The starting design was an 85-residue helical minibinder that sat with its first two helices against a bacterial DUF488 domain-containing protein.

Target sequence: MTKPPFPASHLRVKRAYEPAASDDGTRLLVDRLWPRGLSRDKADVSDWLKDIAPSTALRQWFGHDPDRWAEFQHRYEIELQQHPSELERIRALAKKQTVTLVYGAHDELHNNAVALRNFLLRGKAGRSAIQKD

Starting binder: DLFLAWFQRQLKSLRAQVKRRMEAVKRSGGGSRRERRRLDAADNLLNAGDYLEEAYIDLKGDPRARAAIQRAGRRVVRLATALLQ

On binder helix 1, K12 and K19 formed salt bridges with target D51 and D47, while R15 lay against target W48 and K50, close to the like charge of target R40. On helix 2, binder D43, D50, E53 and E54 paired with target R40, K50, R32 and R59, respectively. Binder Y51 rested on the target loop running from L33 to R36, and binder I57 met target T56.

All structures and effects described here came from computation, with nothing measured experimentally. Each candidate was made from the best design so far, called the reference, and compared with it.

The first candidate changed R to P at position 15, where the arginine had leaned on target W48 and K50 near R40. Predicted binding was much weaker, and the binder could not be placed reliably on the target. Proline lacks the backbone NH needed for helical hydrogen bonding, so it probably distorted helix 1 as well as removing those contacts.

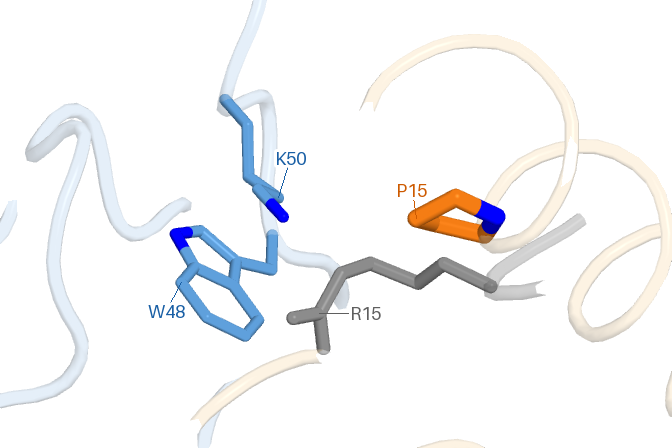
R to P at position 15 beside target W48 and K50, with the old side chain gray, the new one orange and target residues blue. Only one of the repeated predictions is pictured each time, with dashes for its possible hydrogen bonds; the text counts only contacts that most of the models share.

Next, K to N at position 19 was combined with E to T at position 54, replacing the partners of target D47 and R59. This candidate ranked far lower and gave no dependable bound arrangement. Losing the salt bridges to shorter, neutral side chains was a plausible cause, though the effects of the two changes could not be separated.

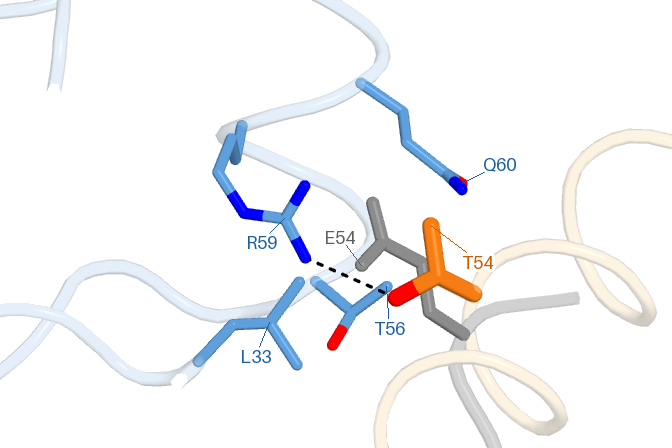
E to T at position 54, shown with target L33, T56, R59 and Q60.

Another candidate paired N to F at position 47 with E to T at position 54. The asparagine had only grazed target W34 and W48, while the glutamate bridged to target R59. The pair was predicted to destabilize the complex greatly, leaving no trustworthy contacts to inspect. Suspicion fell on the threonine shared with the previous candidate, but it was never tested alone.

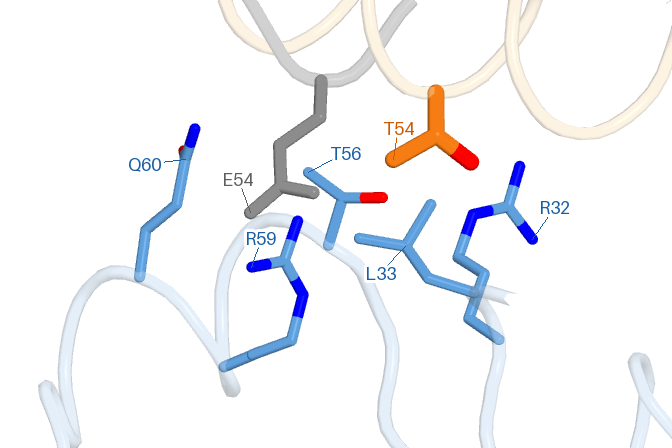
E to T at position 54 amid target R32, L33, T56, R59 and Q60.

Changing I to Q at position 57 put a polar side chain where isoleucine had touched target T56. The change was predicted to be neutral and was not kept. Glutamine still reached T56, and elsewhere binder E54 gained contact with target L33 while binder K12 lost its bridge to target D51. The contact with T56 apparently did not require a strictly hydrophobic partner.

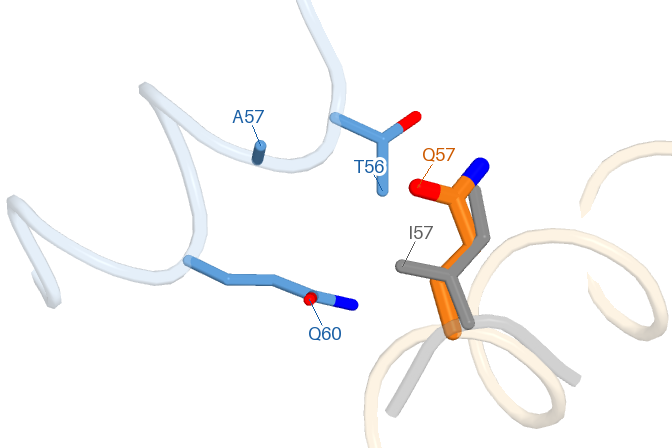
I to Q at position 57 next to target T56, A57 and Q60.

With D to A at position 50, the residue replaced was one that touched target L33 and formed a salt bridge with target K50. Predicted binding was far weaker, and no convincing complex emerged. Alanine generally suits a helix, so the loss of the carboxylate facing K50 seemed a likelier cause than damage to the fold.

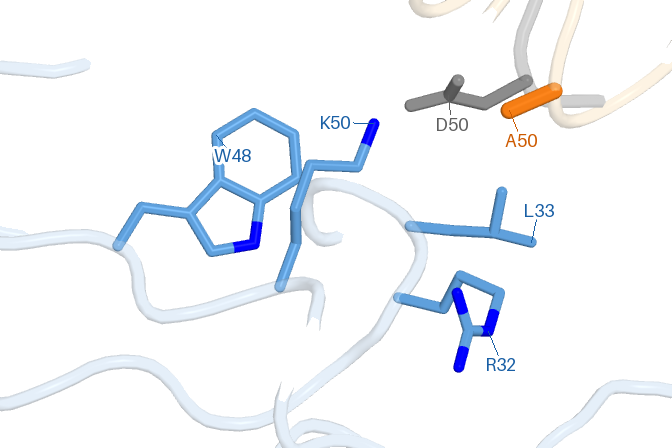
D to A at position 50, with target R32, L33, W48 and K50.

The change of D to K at position 58 reversed the charge of a residue that only brushed target Q60. It ranked higher, and this candidate became the reference. The lysine made similarly faint contact with Q60, so the contacts did not explain the gain.

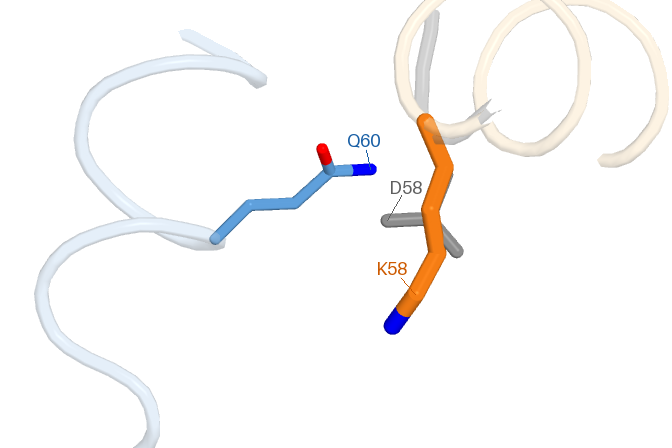
D to K at position 58 alongside target Q60.

Two neighbours were then replaced together, D to W at position 50 and Y to I at position 51. The aspartate had engaged target L33 and K50, while the tyrosine lay against target L33 and R36 and hydrogen bonded to the backbone of target W34. The combination was predicted to be highly deleterious, with no reliable placement of the binder. Either change could have been responsible, since tryptophan cannot form the salt bridge and an isoleucine side chain cannot supply the hydrogen bond.

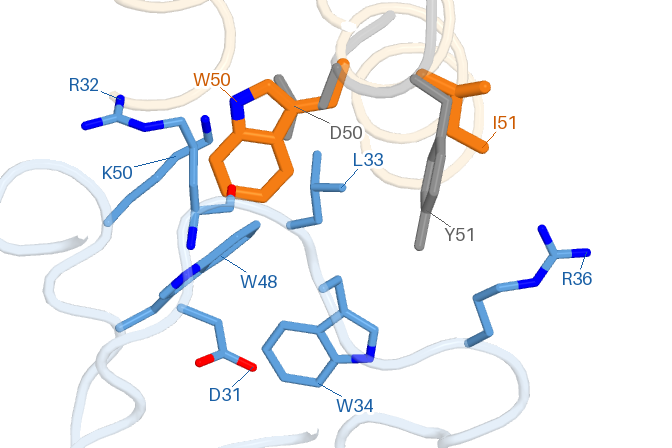
D to W at position 50 and Y to I at position 51, overlaid on the earlier pose near target L33, W34, R36 and K50.

A single change, Y to A at position 51, addressed that same tyrosine against target L33, W34 and R36. It ranked far below the reference, and the binding geometry was left uncertain. With binder D50 intact, this showed that the tyrosine mattered in its own right, probably because its ring covered the loop while its hydroxyl could reach the backbone.

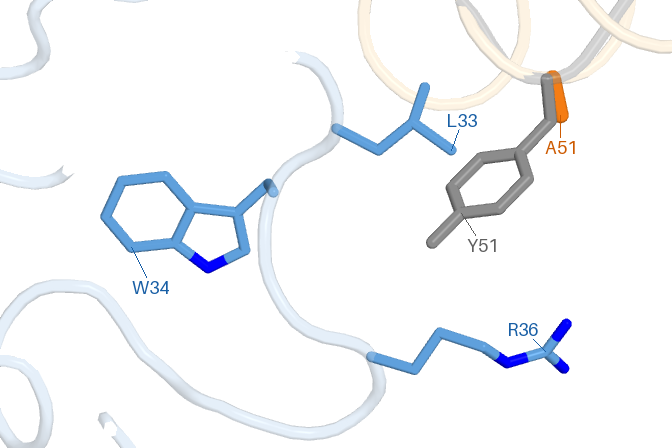
Y to A at position 51, superimposed on the earlier pose with target L33, W34 and R36.

The next candidate carried D to F at position 43 and D to N at position 62. Binder D43 had formed a salt bridge with target R40, whereas binder D62 sat in a loop without lasting target contact. Predicted binding was much stronger, and both changes were carried forward.

The phenylalanine nestled against target W34, R40 and W48. Target R40 also gained contact with binder M22 and a salt bridge with binder D40, and was no longer close to the positive charge of binder R15. An aromatic ring likely suited the tryptophan-lined patch better than a carboxylate did. The contacts pointed to position 43, although neither change was tried alone.

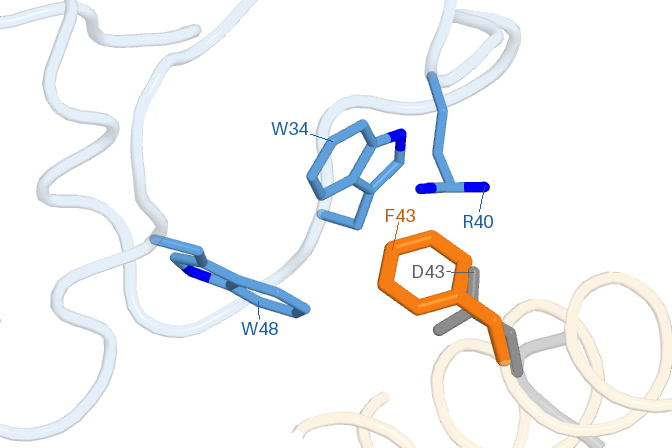
D to F at position 43 among target W34, R40 and W48.

Changing E to D at position 54 shortened a side chain that, in this reference, touched target L33, hydrogen bonded to target T56 and bridged to target R59. This was predicted to stabilize the complex and was adopted. Aspartate kept L33 and R59 but exchanged T56 for hydrogen bonding with target Q60, including through backbone. The shorter acid may have fitted more snugly against this target helix while preserving the charge pair.

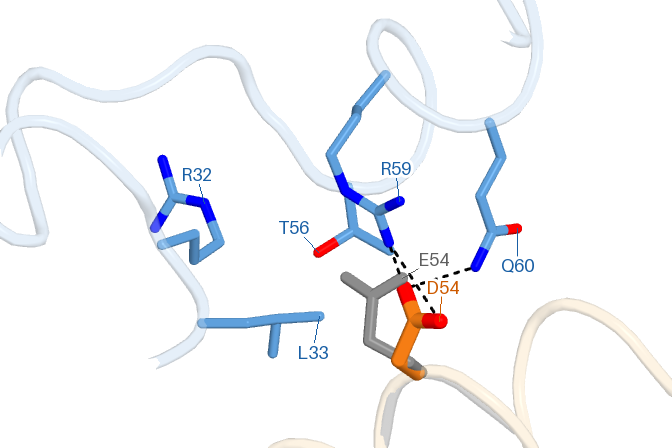
E to D at position 54, surrounded by target R32, L33, T56, R59 and Q60.

Then came D to T at position 50, where the aspartate was still paired with target K50. The candidate ranked lower, so the aspartate stayed. Threonine touched target L33 and K50 without a salt bridge. Binder D54 moved its hydrogen bonding from target Q60 to T56, binder K58 also reached T56, and binder K19 came near the like charge of target R89. As with alanine, the missing negative charge was the simplest explanation.

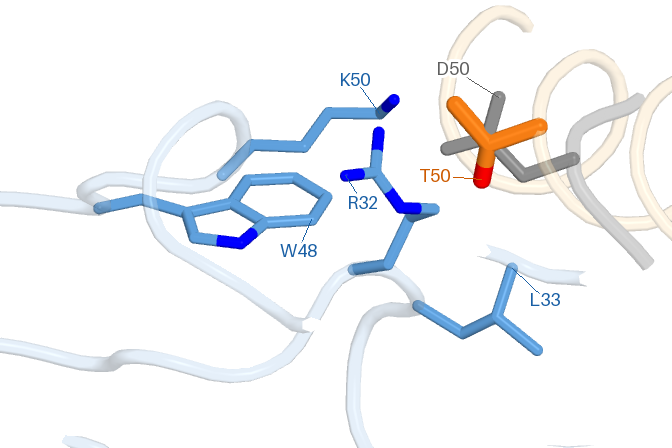
D to T at position 50 beside target R32, L33, W48 and K50.

On helix 1, R to K at position 15 exchanged one basic residue for another at a contact with target W48. Predicted binding was weaker. Lysine touched both W48 and target K50, and its compact charged tip may have suited the tryptophan ring less well than arginine's flat guanidinium group.

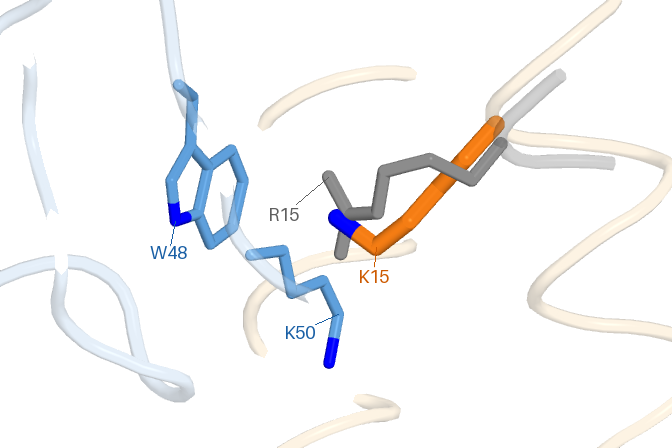
R to K at position 15, shown with target W48 and K50.

The opposite swap, K to R at position 19, involved the salt bridge to target D47. The ranking was essentially unchanged, and the reference kept its lysine. Arginine made the same bridge, suggesting that either positive side chain could serve.

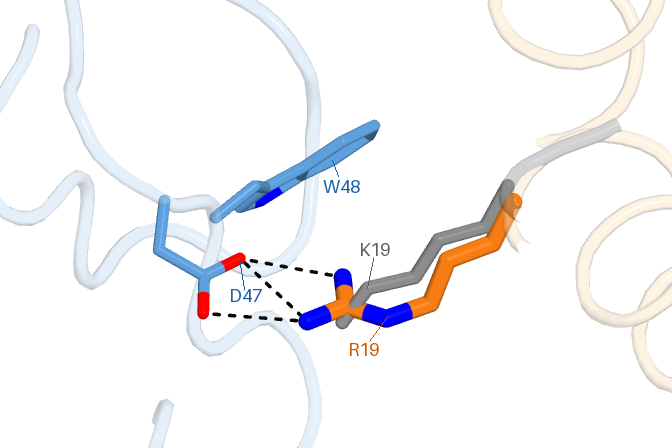
K to R at position 19 near target D47 and W48.

With R to H at position 15, a small ring replaced the arginine lying on target W48. This was predicted to be neutral and was not carried forward. Histidine touched target W48 and K50, just as lysine had, so the partners alone did not explain the difference. A preference for a flat group beside the tryptophan would fit all the variants here.

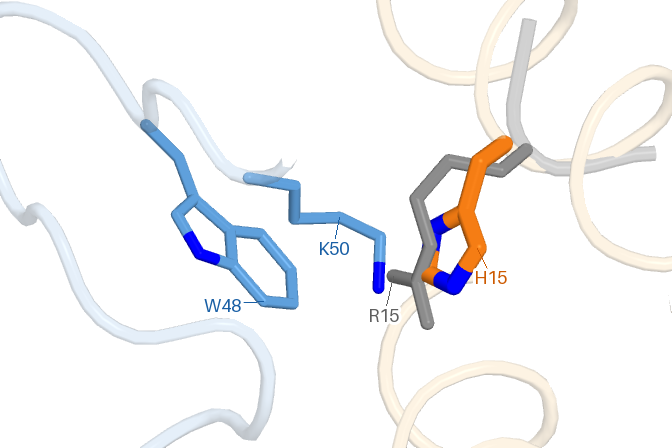
R to H at position 15 next to target W48 and K50.

The change of K to E at position 58 reversed the charge of a lysine that by now rested against target Q60. Predicted binding stayed about the same, and the lysine remained. Glutamate only skimmed Q60, and its tolerance argued against positive charge as the reason for the earlier gain over aspartate.

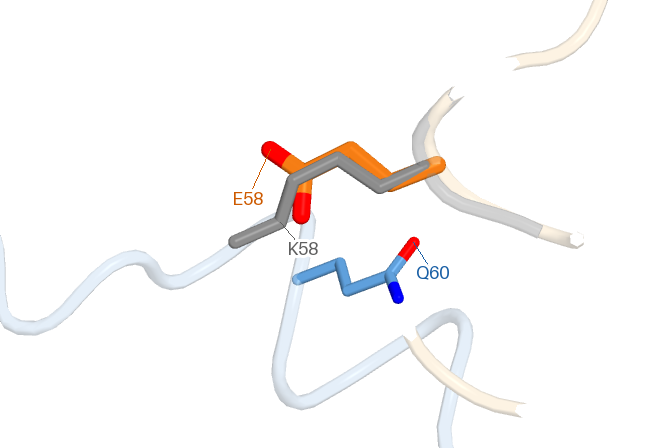
K to E at position 58 with target Q60.

At the same contact with target Q60, K to S at position 58 introduced a small, uncharged residue. It ranked about level with the reference, which was retained. Serine hardly reached Q60, so neither length nor charge seemed important here in this version of the binder.

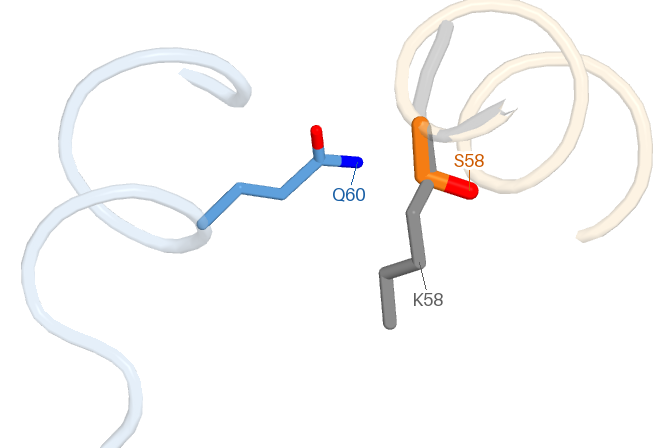
K to S at position 58 beside target Q60.

Changing F to M at position 43 put a flexible hydrophobic chain where the ring had met target W34, R40 and W48. The change was predicted to be deleterious. Methionine held no persistent target contact, and binder M22 lost its contact with target R40. Hydrophobicity alone appeared insufficient, with the patch probably favoring a broad, rigid ring.

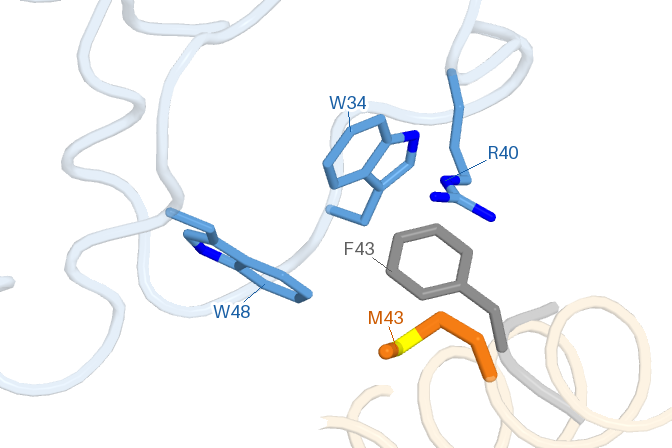
F to M at position 43, shown with target W34, R40 and W48.

The best design overall combined D to F at position 43, E to D at position 54, D to K at position 58 and D to N at position 62. It ranked far higher than the start, and its interface was predicted with confidence.

Final binder: DLFLAWFQRQLKSLRAQVKRRMEAVKRSGGGSRRERRRLDAAFNLLNAGDYLEDAYIKLKGNPRARAAIQRAGRRVVRLATALLQ

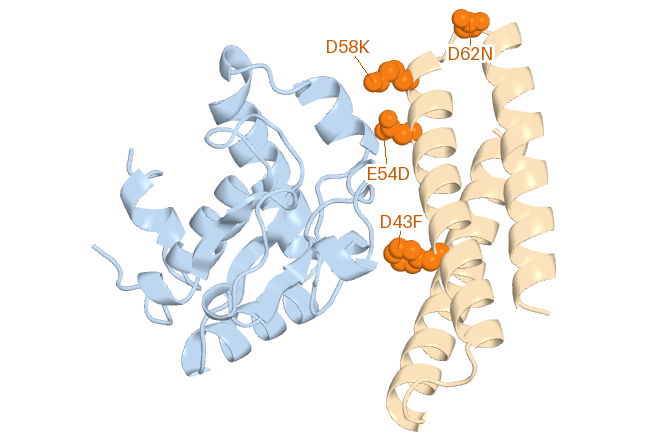
The whole final complex, with the target pale blue, the binder pale orange and side chains that differ from the start as orange spheres.

Taken together, the predictions favored a binder whose helix 2 offered aromatic rings to the target's loops and acids to its basic residues. That meant phenylalanine at position 43 against target W34, R40 and W48, with binder M22 and D40 also meeting R40, and tyrosine at position 51 against target L33, R36 and the W34 backbone. Aspartate was preferred at position 50 for target K50, and at position 54 for target R59 and Q60.

On helix 1, the predictions favored a flat side chain, arginine or histidine, at position 15 beside target W48, and accepted either lysine or arginine at position 19 opposite target D47. Positions 57 and 58 were more forgiving, although aspartate at 58 ranked below lysine. The choices to avoid were proline or lysine at 15, methionine at 43, uncharged residues at 50, loss of the tyrosine at 51 and, less certainly, threonine at 54.